Shaping a nanobody against an Aminobacterium cofactor biosynthesis protein

A surface that mixes acidic loops, exposed backbone and small hydrophobic patches poses an awkward chemical problem: a binder must cover the greasy parts without burying polar groups unpartnered. Such a site, on the dinitrogenase iron-molybdenum cofactor biosynthesis protein from Aminobacterium, was the target of this nanobody. All structures and outcomes here were computed from predicted interfaces, not measured.

Target sequence: MRIAAAVNEPSLTSSIAERFARAPYFVILDEEGTLLETIQNPLLEQGHGAGGAAARLLSKYNIDIVIVPHVGPNAENALKLAGIKYIKAEGLTLKEALIRVKELS

Starting nanobody: QVQLQESGGGLVQAGGSLRLSCAASGSVSSKYNMTWYRQAPGKQREWVATMLFGGQKFYASSVEGRFTLSRDNAKNTVYLQMNSLKPEDTAVYYCNLQQGLSDYWGQGTQVTVSS

Structure prediction before any mutation:
Amino acid sequence: MRIAAAVNEPSLTSSIAERFARAPYFVILDEEGTLLETIQNPLLEQGHGAGGAAARLLSKYNIDIVIVPHVGPNAENALKLAGIKYIKAEGLTLKEALIRVKELS
Amino acid sequence: QVQLQESGGGLVQAGGSLRLSCAASGSVSSKYNMTWYRQAPGKQREWVATMLFGGQKFYASSVEGRFTLSRDNAKNTVYLQMNSLKPEDTAVYYCNLQQGLSDYWGQGTQVTVSS
């Protein structure tokens, strides 16, 4: 299982980013919590459609679940079309969010 | 259990260089990531740089181009080469080692950059 997260820096101690599409980084982890790779978000300057573009970006990385603060309708739709589930974790650190994901599975 | 020991801090003039080390001992996994943070008095802790176990390196915009990460896998040690130091780089520098869902902190090393 491959887990993505929208974060402010590529570390377990990072806060989950305030906005999914405006996160500085997306990190990719396995179910053990190992941080496998990091994507520096190329979409920070994009205007309209950023949530959908972020979902399409993540679709290239075989993501099963993405950890986000929240999602709007466009991002939700794009994630659904990509077969990517999401978990809302506004206000949590990445470590806290991962513990929650493991508890729900 | 993992223990971390930072070293290499000190006093340096602006424009100078320092090299920090973070040595890990104990039950260290082959799949650890190492992150440097810093904290100046009265300020929140700030992310500086991260090295993933696969070799990817990421830097905060305030230090990119001036700071460089490297690793000696045989010694479980990550280095932070700090060049072109500025007074605003003055802080206690902490390393954080992550393996799985566990993270460990060192005690910090002081870096002071005088003008």

Numbering runs sequentially along each chain rather than by an antibody scheme, and residues belong to the nanobody unless marked as the target's. A script chose the mutations, building each mutant on the running best, initially the starting nanobody.

1. L52V+F58L was scored against the running best, and its predicted binding was judged worse. In CDR2, V52 kept target L35 but exchanged target E37 for L36, while L58 kept target P10 and T38 but lost Y25. T50, F53 and L101 also shed contacts, suggesting that shrinking both side chains together loosened the fit.

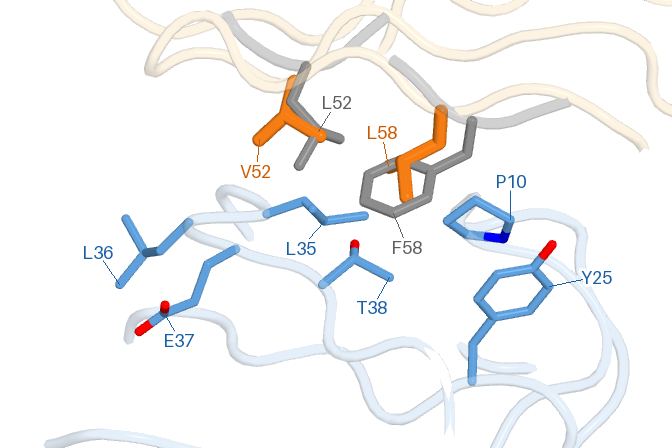
L52V+F58L near target P10, Y25, L35 and E37, with old side chains gray, new ones orange and target residues blue. In every panel, a dashed line is a polar contact in that particular model; the discussion ignores those that don't recur across predictions.

2. F58V+Q98E, scored against the target, showed about the same predicted affinity. V58 retained the phenylalanine's partners. In CDR3, E98 gave up a hydrogen bond to the target's G33 backbone and made one to target S11. K31 gained salt bridges to target D30 and E32, but packing lost elsewhere may have offset them. The running best stayed.

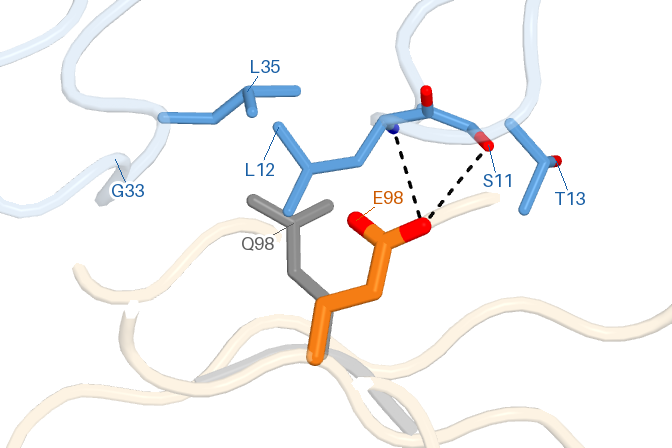
Q98E beside target S11, L12 and G33.

3. Predicted binding with F53L+F58Y+L101Y worsened sharply. F53 had rested on target T34 and L36, F58 on target P10, Y25 and T38, and L101 on target G33 and L98. The mutant could not be placed reliably, leaving no new contacts to explain the loss.

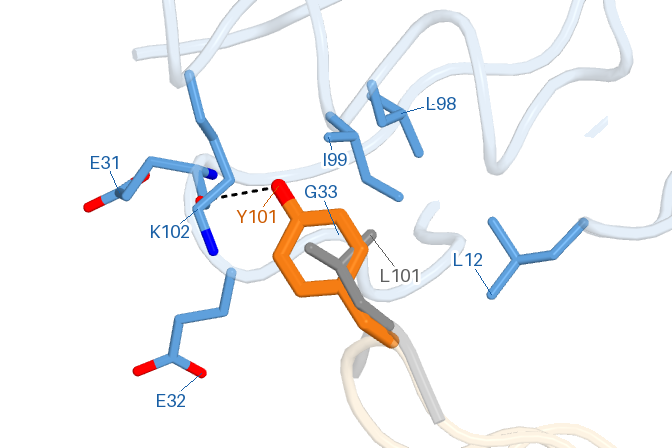
L101Y with target G33, L98 and I99.

4. F58V+D103M was modelled as a stronger binder and became the running best. V58 touched target P10 and T38 but not Y25. In CDR3, M103 traded aspartate's salt bridge with target K95 for packing against target L12 and T13, while K31 gained bridges to target D30 and E32. Nonpolar packing may suit position 103 better than an ion pair, though D103M was not tested alone.

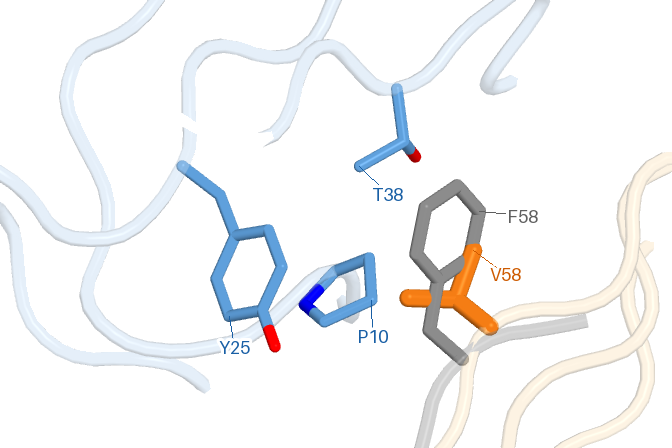
F58V beside target P10, Y25 and T38.

5. K31N+L101M was flagged in the predictions as probably looser than the running best. In CDR1, neutral N31 lost lysine's bridges to target D30 and E32 and only grazed target T34. M101 kept target L98, lost I99 and added a backbone hydrogen bond with target E32, which apparently did not compensate.

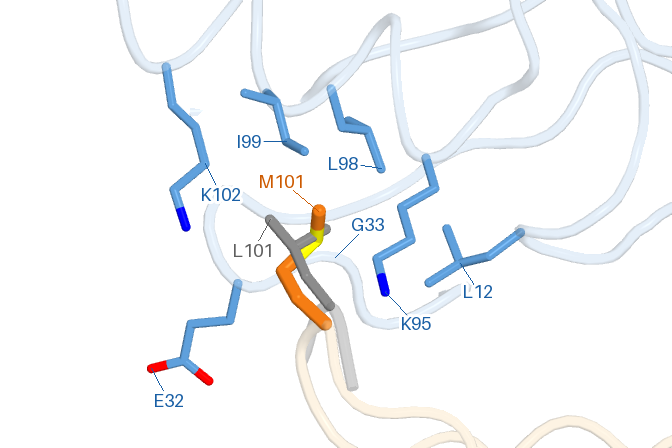
L101M among target E32, K95, L98 and I99.

6. Q56N+G100V+M103N was expected to lose substantial affinity. The mutations shortened Q56, a CDR2 partner of the target's T38 backbone, added bulk at flexible G100, and put a polar amide where M103 had met target L12 and T13. No dependable binding arrangement emerged, so the cause remained open.

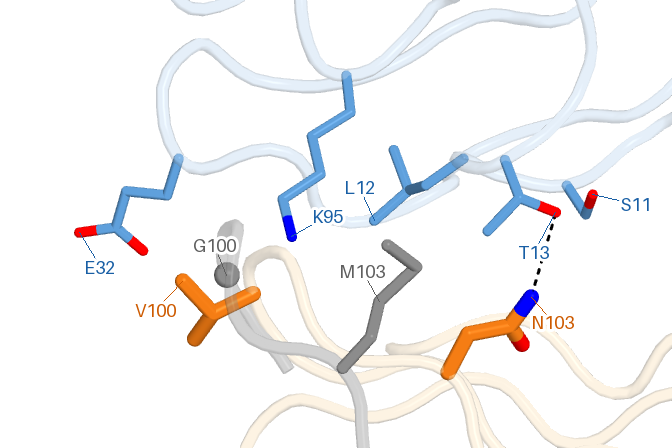
M103N+G100V near target L12, T13 and E32.

7. V58H+L101I was compared with the running best, and its computed binding was worse. H58 kept valine's partners, and I101 still met target L98 and I99. Elsewhere, new hydrogen bonds formed, but K31 lost its bridge to target E32 and Q56 its packing on target T38. These mixed changes offered no clear explanation.

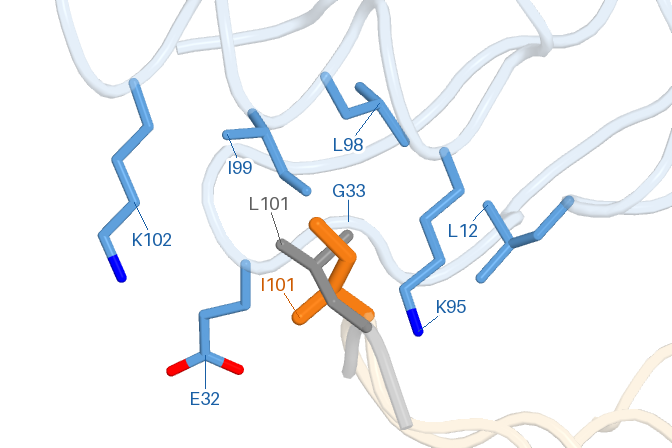
L101I beside target K95, L98 and I99.

8. K31Q+N33D+L52M showed a loss in predicted affinity. D33 added a hydrogen bond to the target's L35 backbone, and M52 spread across target L35 through T38. Q31, however, lost the salt bridges, as N31 had. Removing a positive charge and adding a negative one near an acidic loop plausibly outweighed the added contacts.

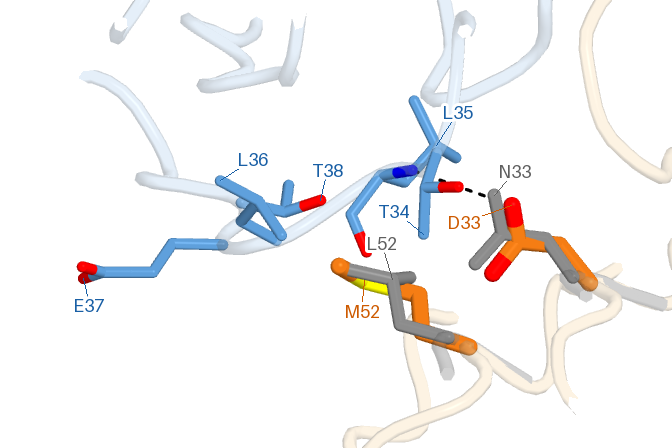
L52M+N33D along target T34 through T38.

9. Modelled binding with Q56M+L101G worsened greatly, and the nanobody adopted a different pose. M56 lay against target K60 and Y61 instead of T38, while the G101 backbone bonded to target Q40 instead of K95. Losing both glutamine's amide and leucine's packing may have unmoored the original arrangement.

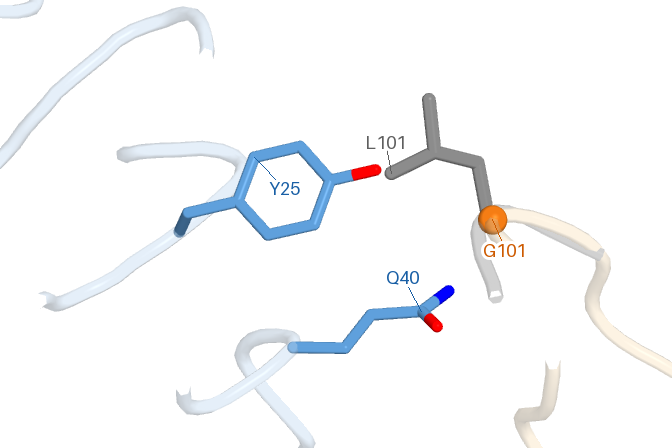
L101G near target Y25 and Q40, with the old binder laid onto the new pose.

10. V28I+Q98E+G100R was predicted to be a stronger binder and was carried forward. E98 replaced glutamine's bond to the target's G33 backbone with bonds to target S11 and the L12 backbone. I28 made no lasting contact, and R100 only brushed target E32. Y37, T50 and L101 gained packing, suggesting better overall seating, though no single mutation could be credited.

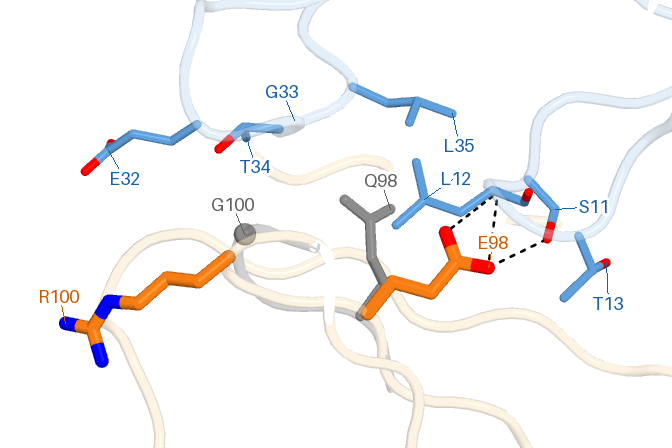
Q98E+G100R with target S11, L12, E32 and G33.

11. N33H+L52K+L101T was flagged as probably far looser in the predictions. N33 and L52 had both touched target L35, and L101 had reached target L12, G33, L98 and K102. Charged or polar replacements for the leucines may have suited these patches poorly, but there was no trustworthy pose to check.

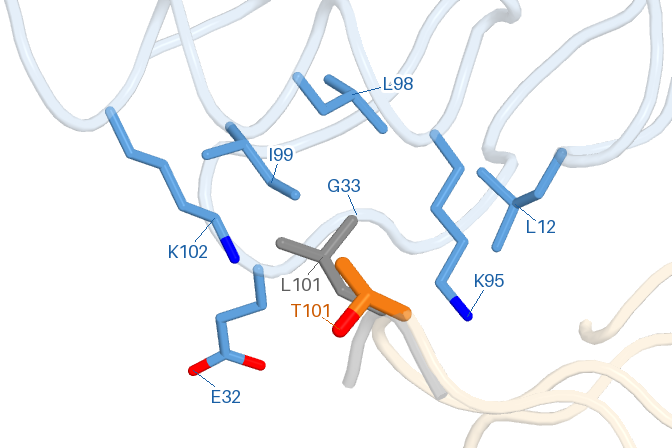
L101T among target L12, G33, L98 and K102.

12. K31H+T50L+L101M was expected to lose a great deal of affinity. H31 lacked the bridges to target D30 and E32. L50 still touched target P10 but, without threonine's hydroxyl, no longer bonded to its backbone, and framework Y37 lost target E9. M101 kept target L98 but left L12 and K102. A new bridge from R100 to target E32 was apparently insufficient.

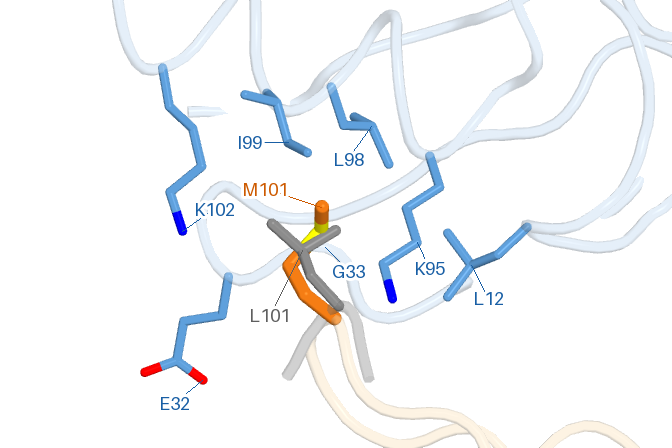
L101M near target L12, K95, L98 and K102.

13. E98K+R100H was scored against the running best, and its predicted binding was judged far worse. Lysine cannot accept hydrogen bonds as E98 could from target S11 and the L12 backbone, whereas R100 had hardly engaged the target. That made E98K the likelier cause, although the mutant's placement was too uncertain to confirm it.

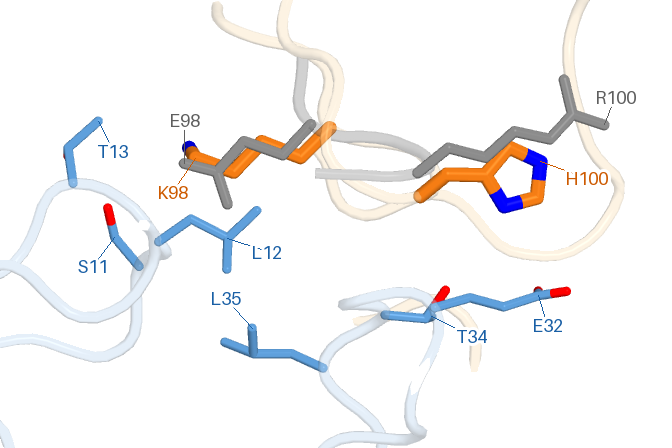
E98K+R100H beside target S11, L12 and E32.

14. Q56L+L101S showed a large loss in computed affinity. L56 could not hydrogen-bond to the target's T38 backbone and scarcely reached that residue. S101 made backbone bonds to target E32 and K95 but none of leucine's packing, suggesting that side-chain bulk mattered here. K31 also lost its salt bridges.

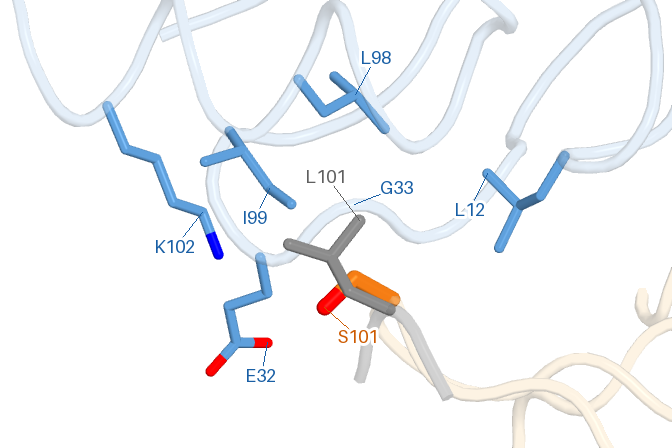
L101S with target E32, L98 and K102.

15. Predicted binding with Q56M+E98H+L101G fell steeply. The mutations removed the amide that had bonded to target T38, the carboxylate at target S11 and the leucine against target L98. No reliable complex resulted, so their separate costs were unknown.

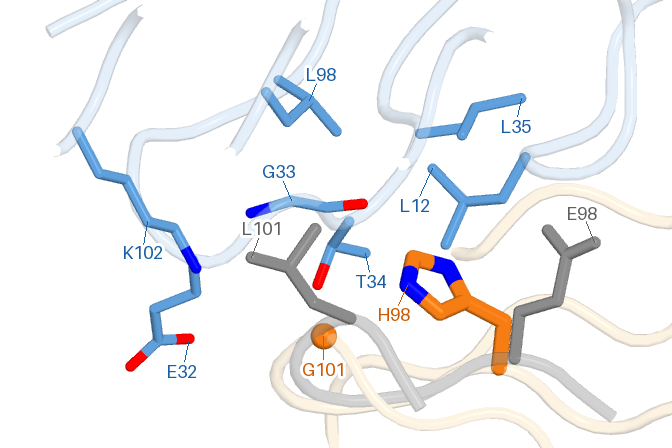
L101G+E98H near target L12, G33 and L98.

16. Q56M+E98H was modelled as a much weaker binder, even with L101 retained. M56 lay against target E37 and T38 without glutamine's backbone bond. H98 touched target L12 and L35 and bonded to the target's G33 backbone, but lost glutamate's bonds to target S11 and L12. The new contacts seemed a poor substitute for those polar links.

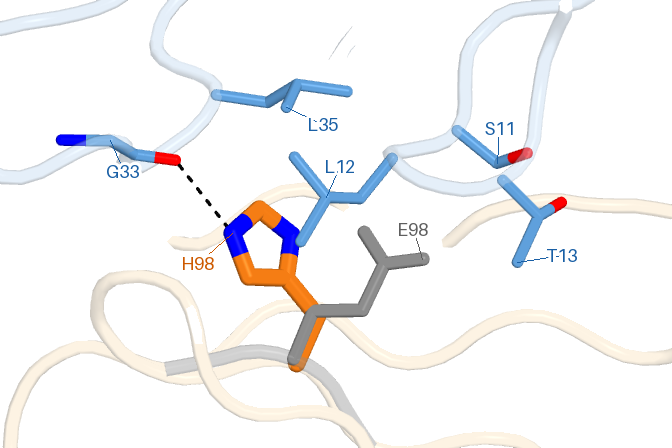
E98H among target S11, L12, G33 and L35.

17. T35V+M103L was expected to gain affinity and became the running best. In CDR1, T35 had only skimmed target P10 and S11, whereas V35, with a methyl replacing the hydroxyl, settled against target S11. L103 kept methionine's contacts with target L12, T13 and K95, perhaps at less cost in flexibility. N33 gained a bond to the target's G33 backbone, although L101 lost some packing.

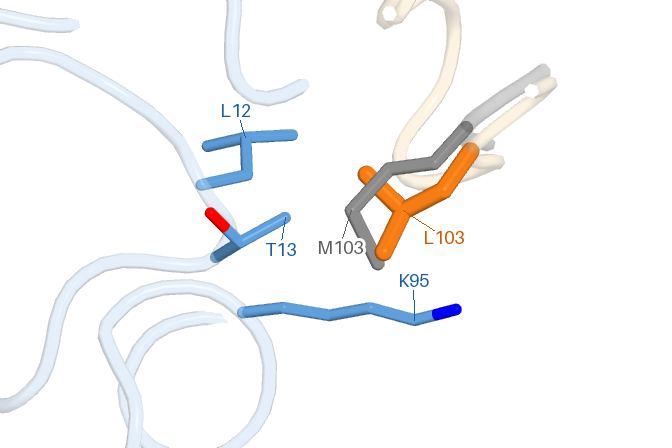
M103L beside target L12, T13 and K95.

The overall best design carried V28I+T35V+F58V+Q98E+G100R+D103L. It was predicted to bind far better than the start, with a confidently modelled interface.

Final sequence: QVQLQESGGGLVQAGGSLRLSCAASGSISSKYNMVWYRQAPGKQREWVATMLFGGQKVYASSVEGRFTLSRDNAKNTVYLQMNSLKPEDTAVYYCNLEQRLSLYWGQGTQVTVSS

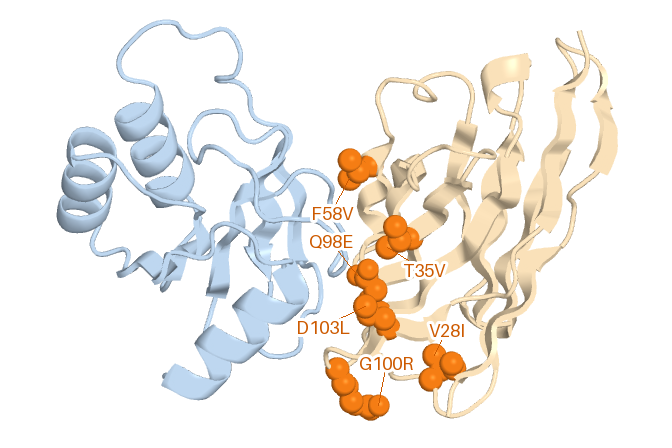
The final complex, with the target pale blue, the binder pale orange and side chains that differ from the start as orange spheres.

The predictions favored a binder that paired specific polar contacts with aliphatic packing, although every mutation came with others, so each preference remained an inference. Along the target's E9 to T13 loop, they favored hydrogen bonds from T50 and E98, valine at 35 and a nonpolar residue such as leucine at 103. Framework Y37 and W47, never varied, also held this loop, and valine sufficed at 58. Elsewhere they favored a positive K31 facing target D30 and E32, leucine at 52 against target L35, glutamine at 56 for the target's T38 backbone, and leucine at 101 against target L98.

The changes to avoid, by these predictions, were removing the charge at 31, trading the hydrogen bonds at 50 or 56 for hydrophobic bulk, putting lysine or histidine at 98, and replacing L52 or L101, even with similar side chains.